# A nanobody against the ribonuclease P protein component

The target was the protein component of ribonuclease P from a Parcubacteria group bacterium, part of the enzyme that trims the 5′ ends of precursor tRNAs. The site spanned a helical stretch and neighbouring strands, mixing basic and hydrophobic side chains. Nothing was tested at the bench: all structures and effects on binding are a model's predictions.

Target sequence: MLAKKYRLAKEKDFKKIIASGRSFFSPSFRLRYLATNLDFSRLAVIVSAKISKKATVRNRLKRQMREIIRLNLKQIKPGYDILVYFKNQALGKDYHELEQEFISALKKLRLV

Starting nanobody (VHH): QVQLQESGGGLVQPGGSLRLSCAASGSISSNNYRGWYRQAPGKQREPVAISYSDGSTEYAEPVKGRFTISRDNAQNKVYLQMNSLKPEDTAVYYCWLVQVSDGRESWGQGTQVTVSS

Modelled complex:
Amino acid sequence: MLAKKYRLAKEKDFKKIIASGRSFFSPSFRLRYLATNLDFSRLAVIVSAKISKKATVRNRLKRQMREIIRLNLKQIKPGYDILVYFKNQALGKDYHELEQEFISALKKLRLV
Amino acid sequence: QVQLQESGGGLVQPGGSLRLSCAASGSISSNNYRGWYRQAPGKQREPVAISYSDGSTEYAEPVKGRFTISRDNAQNKVYLQMNSLKPEDTAVYYCWLVQVSDGRESWGQGTQVTVSS
């Protein structure tokens, strides 16, 4: 479970990253990221009802992604807010595929 | 999926006013942010005014007290009332929308605002 310190949770912080963050696209993810003055990074995961109308599927995807984040947190560059949106193509991928794609995206952004 | 079209730009004298309009069409979720950005020659695109889904607004410091963003949800329009215009407000103004649930952004093609004597 990702510690509360590393969770992007406050509404004002969501507003800021959604309005002012930069975007990066991969097959399974839309990422938004915004530099902060914190000495650690915070992350949140969003799964839209457009991805699946089944809450059980959405909650499973959120849990998988939060675990991927938790296990890779040490290598994520500090000082960023990161918002991870799932895309439709994520439904066909397993944990390992999602993890590799996520880490690859962060490498391209120089956030790992 | 979402199309945005700006109107209302043009040439105006310093101290004058303009009202920009942005019509949105397509499938738009109820939880969306709308806004206006601008880009002056040789500069990066910057936010001007944002209307959040909860009804709150945010303005860039150079435009506070002079510009007002508003929405017409029935017509799917957003407006920017620009008063007390200055030469430094000269830019291409872009309408912007983001769907909060999936992060999809939409941008208009832009409308030129020129403030000059």

Residues are numbered sequentially along each chain, not by an antibody scheme. Every swap was in the binder, and each round was built on and compared with the best design so far.

At the start, the binder's Tyr33 (CDR1) and Tyr52, Asp54 and Ser56 (CDR2) gathered around the target's Lys15. CDR3 ran from the target's Ile18 and Ala19 across to its Arg30, Arg32, Lys50 and Tyr85.

## Round 1: E58D + G103L + R104F

E58D + G103L + R104F came out ahead in the prediction and was carried forward. In CDR3, Gly103 had only grazed the target, whereas leucine nestled against its Ile18, Arg32 and Tyr85. Phe104 lay against the target's Arg30, where the binder's arginine had placed a like charge. CDR2 position 58 made no lasting contact either way. Added packing and less repulsion plausibly helped, though no swap was isolated.

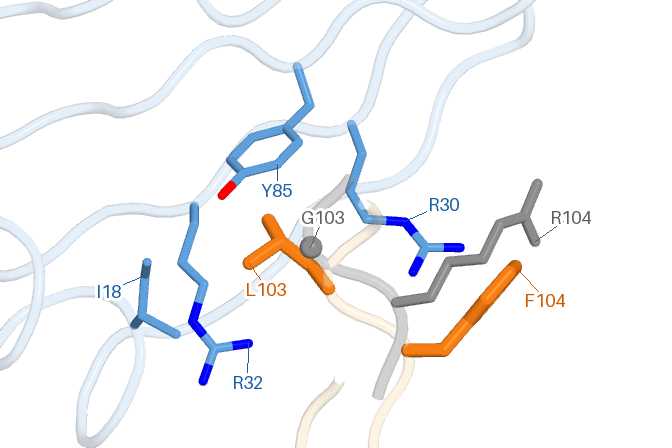
G103L and R104F with target Ile18, Arg30, Arg32 and Tyr85; old side chains are gray, new ones orange and target residues blue. Each close-up shows one of several predicted models, with close polar atoms joined by dashes; the description keeps to bonds found in a majority of the models.

## Round 2: Y33W + V98M + S101L

Y33W + V98M + S101L was predicted to be severely damaging. The binder's Tyr33 and Val98 had both touched the target's Ile18, while Ser101 made little contact. All three side chains grew, so crowding was possible, but the model could not place the variant reliably enough to tell.

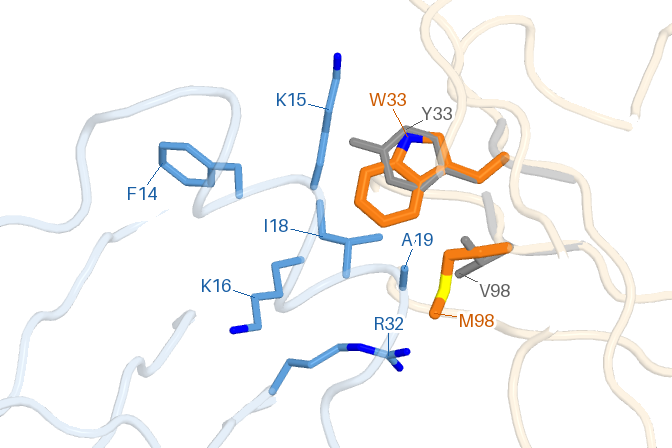
Y33W and V98M, overlaid on the earlier pose, with target Lys15, Ile18 and Ala19.

## Round 3: Y52N + D102R + L103F

Y52N + D102R + L103F came out far behind in the prediction, with no dependable binding mode. The binder's Asp102 had formed a salt bridge with the target's Lys50, which arginine would be expected to repel. The other swaps removed the CDR2 ring beside the target's Lys15 and enlarged the CDR3 leucine, so the cause stayed open.

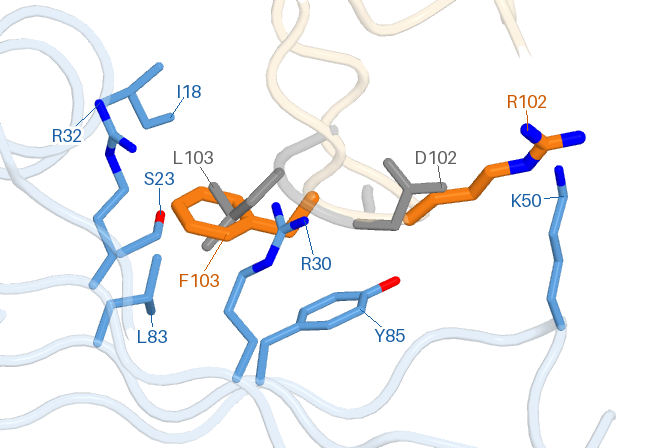
L103F and D102R with target Ile18, Arg30, Arg32, Lys50 and Tyr85.

## Round 4: Y33F + Y52D + L103S

Y33F + Y52D + L103S was predicted to do great damage, and its docking was uncertain. Small polar residues replaced the binder's Tyr52 and Leu103, possibly giving up packing against the target's Lys15 on one side and Ile18 and Tyr85 on the other. Position 33 lost only a hydroxyl.

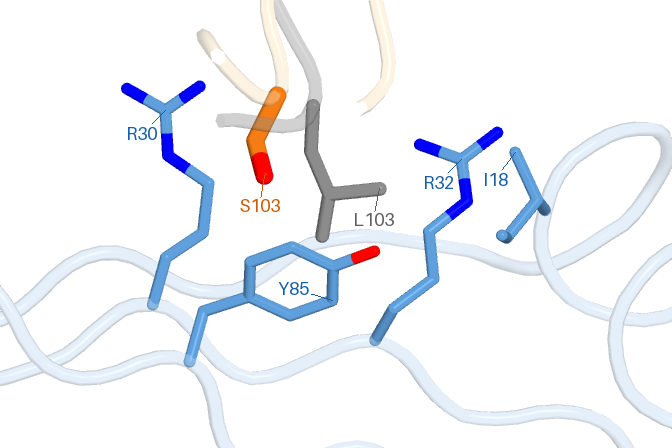
L103S, overlaid on the earlier pose, with target Ile18, Arg30, Arg32 and Tyr85.

## Round 5: Y52K

On its own, Y52K fell far behind in the prediction. The binder's Tyr52 had rested against the target's Lys15, whose long hydrocarbon stem suits an aromatic neighbour. No reliable complex emerged, but losing that ring and adding a like charge was a reasonable explanation.

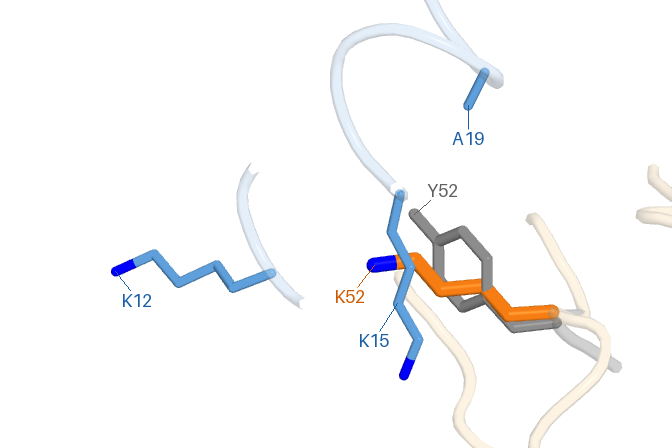
Y52K, overlaid on the earlier pose, with target Lys12, Lys15 and Ala19.

## Round 6: F104Y

F104Y was predicted to be tolerated, with essentially no change, and was not kept. The binder's Phe104 had leaned on the target's Arg30, while tyrosine held no consistent contact. That particular packing may therefore have contributed little.

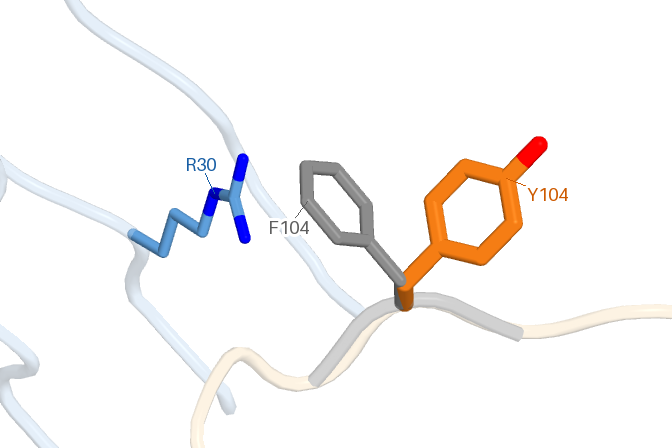
F104Y with target Arg30.

## Round 7: Y33L + F104L + E105R

The prediction put Y33L + F104L + E105R far behind, without a trustworthy pose. The binder's Glu105 had paired with the target's Arg32, so arginine there would turn attraction into repulsion. Two aromatic rings were also removed, and the effects could not be separated.

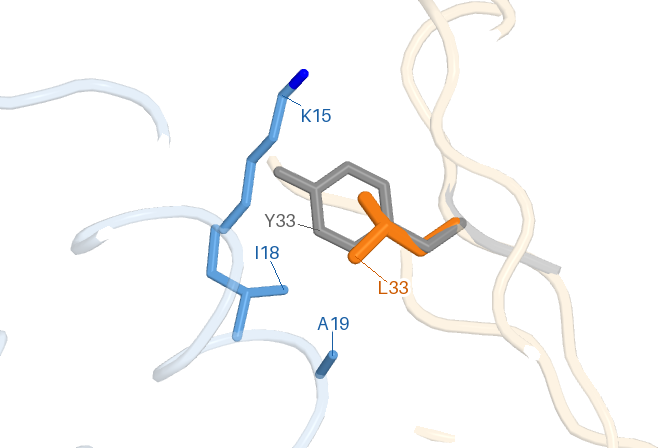
Y33L with target Lys15, Ile18 and Ala19.

## Round 8: Y33K

Y33K alone was predicted to be highly damaging. The binder's Tyr33 had lain against the target's Lys15 and Ile18. A positive charge between a lysine and a hydrophobic side chain was probably unwelcome, although the model offered no firm placement to check this against.

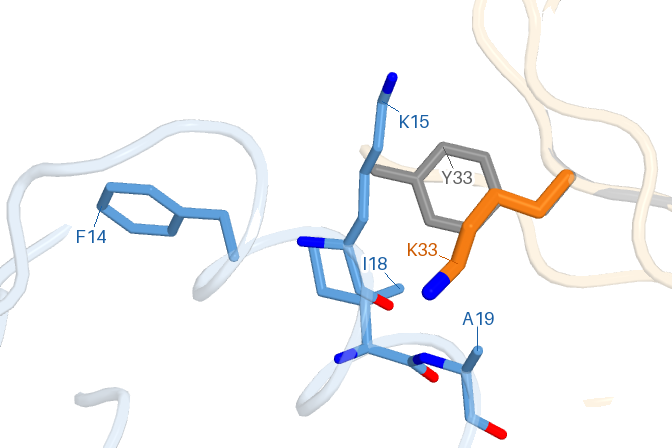
Y33K, overlaid on the earlier pose, with target Phe14, Lys15, Ile18 and Ala19.

## Round 9: Y33S + L103R + F104Y

Y33S + L103R + F104Y came out a long way behind in the prediction and could not be docked with confidence. Since F104Y alone had been tolerated, suspicion fell on the other swaps. Ser33 shrank a CDR1 contact, and Arg103 brought positive charge to where leucine had met the target's Arg32.

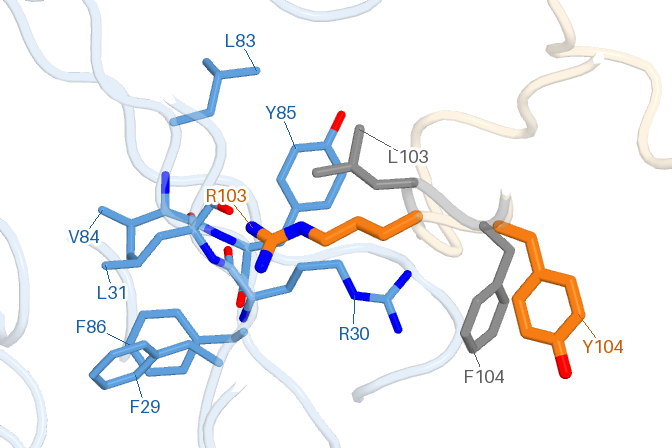
L103R and F104Y, overlaid on the earlier pose, with target Arg30, Leu31 and Tyr85.

## Round 10: S101M

S101M was predicted to be advantageous and joined the best design so far. In CDR3, Ser101 had merely brushed the target's Ser48, Lys50 and Tyr85. Methionine settled against Ser48, suggesting that a longer, flexible, nonpolar side chain filled space that serine had left open.

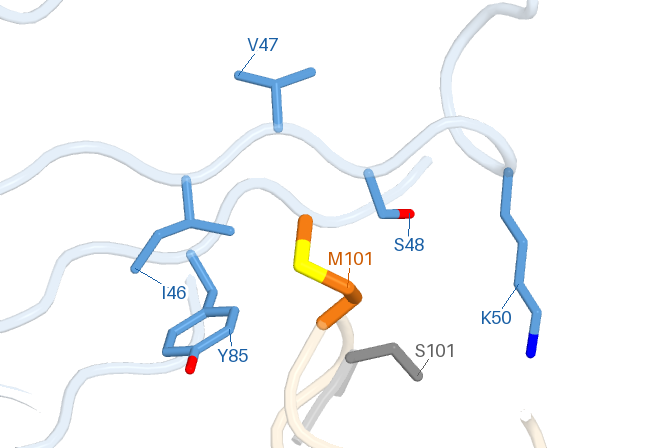
S101M with target Ile46, Ser48, Lys50 and Tyr85.

## Round 11: Y52T + W96I + L103W

Y52T + W96I + L103W was predicted to be very damaging, leaving the pose unresolved. The binder lost the rings that had touched the target's Lys15 and Ala19. Tryptophan may also have been too bulky for Leu103's place among the target's Arg30, Arg32 and Tyr85.

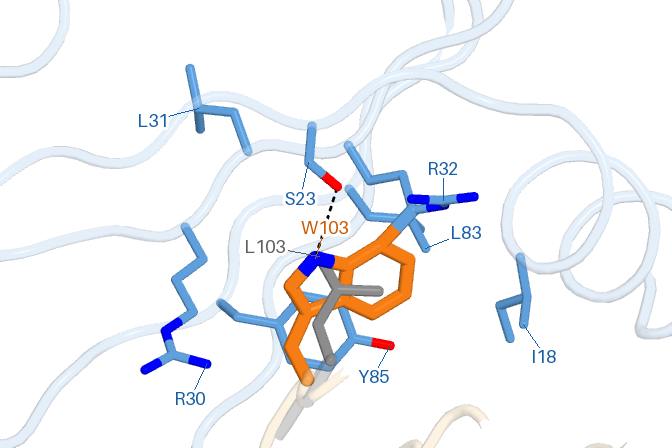
L103W with target Ile18, Arg30, Arg32 and Tyr85.

## Round 12: S56G + D102Y + E105K

S56G + D102Y + E105K finished far behind in the prediction. Gly56 lost serine's hydrogen bond to the target's Lys15. Tyr102 lay against the target's Arg30 but gave up the backbone hydrogen bond to it and the salt bridge to Lys50. Lys105 bonded to the backbone of the target's Ala19, yet put a like charge near Arg32.

The binder shifted, and its framework Tyr37 lost its own bond to Ala19. New packing by the binder's Tyr33, Val100 and Met101 apparently could not make up for the lost polar contacts.

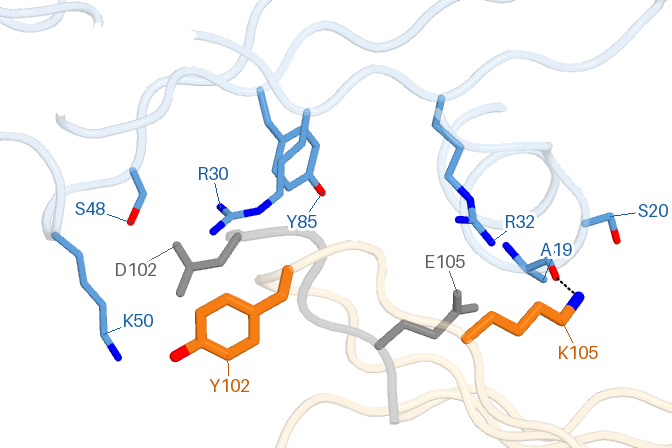
D102Y and E105K with target Ala19, Arg30, Arg32 and Lys50.

## Round 13: Y33A + D54W + D102E

Y33A + D54W + D102E came out ahead in the prediction and became the best design so far. Ala33 kept only a faint touch on the target's Ile18, so tyrosine was dispensable in this combination. Trp54 gave up aspartate's salt bridge to the target's Lys15, but covered Glu11 and Phe14 and hydrogen-bonded to Glu11. The binder's Asp58, carried since round 1, now paired with Lys15.

Glu102 kept the backbone bond to the target's Arg30 and traded the Lys50 salt bridge for packing against Lys50 and Ser48 and a hydrogen bond to Ser48. The binder's Ile50 and Val100 also gained contact with the target's Ala19 and Phe14, respectively. Broader coverage of the helix may explain the gain, which belonged to the swaps together.

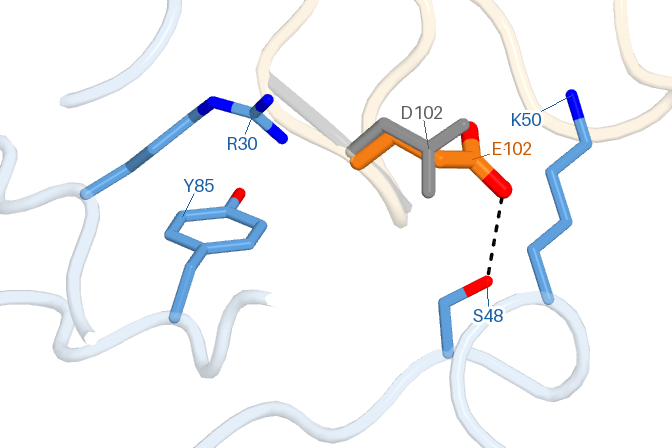
D102E with target Arg30, Ser48, Lys50 and Tyr85.

## Round 14: V100M

The single swap V100M was predicted to be strongly damaging. The backbone hydrogen bond to the target's Tyr85 survived, but the side chain touched the target's Ile18 instead of Phe14, and the binder's Glu102 lost its packing against Ser48. Compact, branched valine seemed to seat CDR3 better.

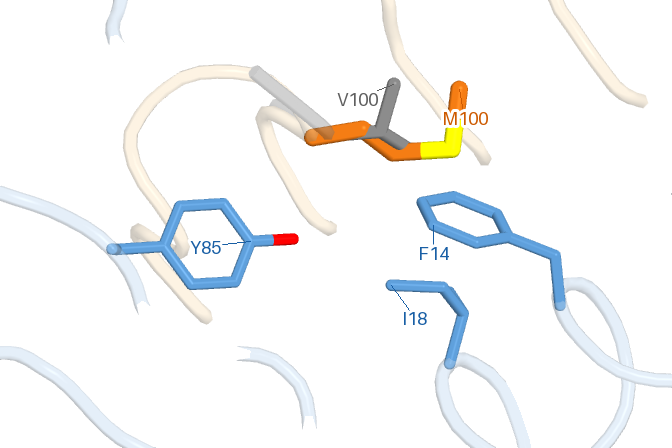
V100M with target Phe14, Ile18 and Tyr85.

## Round 15: W54D + M101N + L103F

W54D + M101N + L103F trailed badly in the prediction. Asp54 regained the salt bridge to the target's Lys15, but left Phe14 and placed a like charge by Glu11. Asn101 only skimmed the target's Ile46 and Ser48, where methionine had fitted closely, and Phe103 touched Ile18 instead of Arg30. The binder's Asp58 salt bridge and the helix packing of Trp96 on Ala19 and Val98 on Ile18 also disappeared, suggesting a generally looser fit.

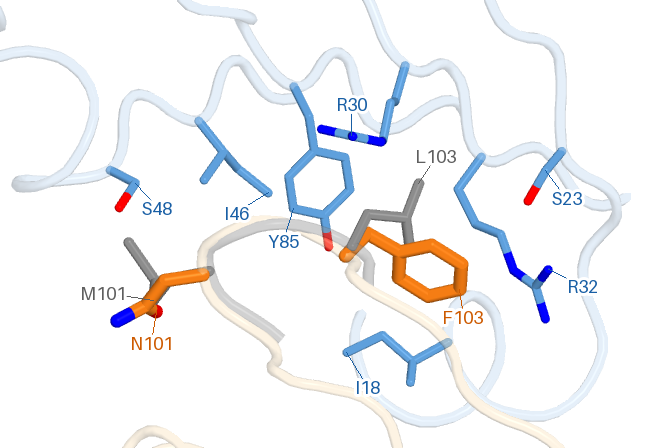
L103F and M101N with target Ile18, Arg30, Arg32, Ile46, Ser48 and Tyr85.

## Round 16: E102W

E102W by itself was predicted to be deeply damaging, and no credible pose remained. The binder's Glu102 had fitted against the target's Ser48 and Lys50. A bulky, neutral ring probably suited this polar, positively charged spot poorly.

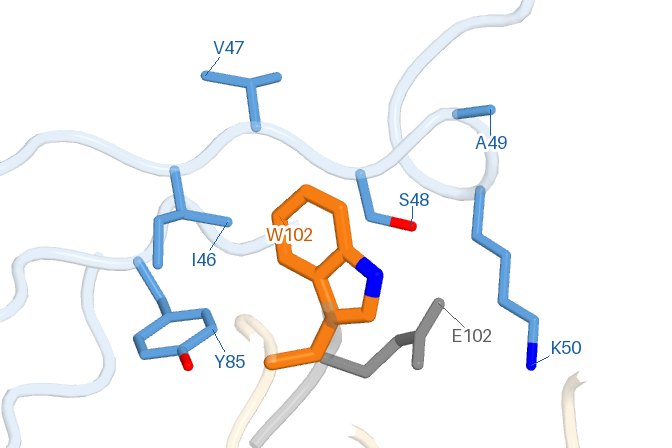
E102W, overlaid on the earlier pose, with target Ser48, Lys50 and Tyr85.

## Round 17: W54Q + D58Q + F104D

W54Q + D58Q + F104D came out behind in the prediction. Gln54 scarcely reached the target's Glu11, and Gln58 lost the salt bridge to Lys15. The binder's Trp96 and Val98 also lost packing against the target's Ala19 and Ile18. Asp104 did form a salt bridge with the target's Arg30, but this apparently did not offset the losses along the helix.

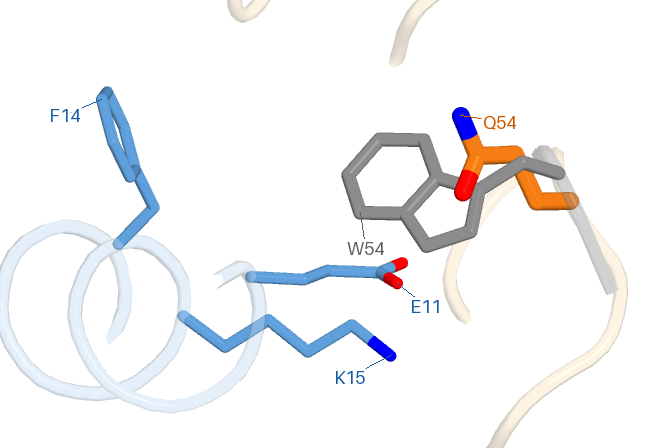
W54Q with target Glu11, Phe14 and Lys15.

## Round 18: Y52F + Q99D + F104L

Y52F + Q99D + F104L was predicted to be heavily damaging, with no settled placement. The binder's Tyr52 lost just its hydroxyl, Gln99 became acidic near the target's Lys50, and Phe104 lost its ring beside the target's Arg30. The earlier contacts did not explain so large a drop.

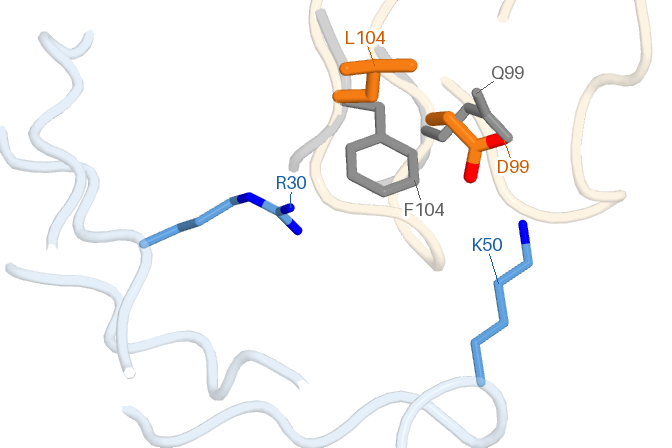
F104L and Q99D, overlaid on the earlier pose, with target Arg30 and Lys50.

## Round 19: S56N + W96F + F104W

S56N + W96F + F104W landed far behind in the prediction, its binding mode undetermined. The binder's Ser56 had hydrogen-bonded to the target's Lys15, Trp96 had covered Ile18 and Ala19, and Phe104 had met Arg30. Each swap kept similar chemistry but changed size, hinting that shape mattered.

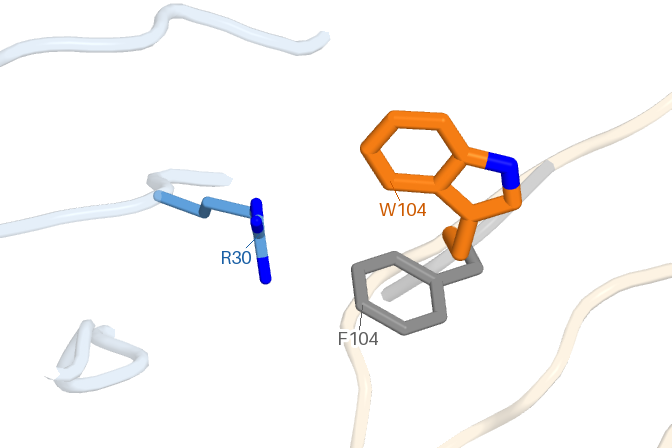
F104W, overlaid on the earlier pose, with target Arg30.

## The resulting design

The best design overall came from round 13 and carried Y33A + D54W + E58D + S101M + D102E + G103L + R104F. It came out far ahead of the starting nanobody in the prediction, with a confidently modelled interface.

Final sequence: QVQLQESGGGLVQPGGSLRLSCAASGSISSNNARGWYRQAPGKQREPVAISYSWGSTDYAEPVKGRFTISRDNAQNKVYLQMNSLKPEDTAVYYCWLVQVMELFESWGQGTQVTVSS

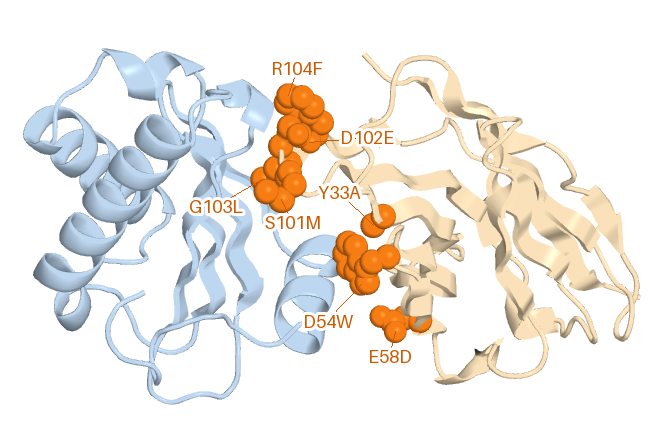
The whole final complex, with the target pale blue, the binder pale orange and side chains that differ from the start as orange spheres.

## What the target wants

Along the target's helix, the predictions favored the binder's Trp54 over Glu11 and Phe14, with Tyr52, Ser56 and acidic Asp58 around Lys15. The binder's hydrophobic Ile50, Trp96 and Val98 covered the target's Ile18 and Ala19, and its Tyr37 bonded to the Ala19 backbone. Binder position 33 could be as small as alanine, at least alongside Trp54 and Glu102.

In the rest of CDR3, they favored compact valine at 100, methionine at 101 and leucine at 103. Acidic residues at 102 and 105 faced the target's Lys50 and Arg32, while 104 accepted phenylalanine or tyrosine. Backbone hydrogen bonds from binder positions 100 and 102 reached the target's Tyr85 and Arg30.

The clearest things to avoid, each tested alone, were lysine at binder position 33 or 52, methionine at 100 and tryptophan at 102. Positive charge at 102, 103 or 105 also appeared only in variants predicted to be much worse, though always alongside other swaps. Overall, the predictions favored closely fitted nonpolar side chains, with acidic partners for the target's lysines and arginines.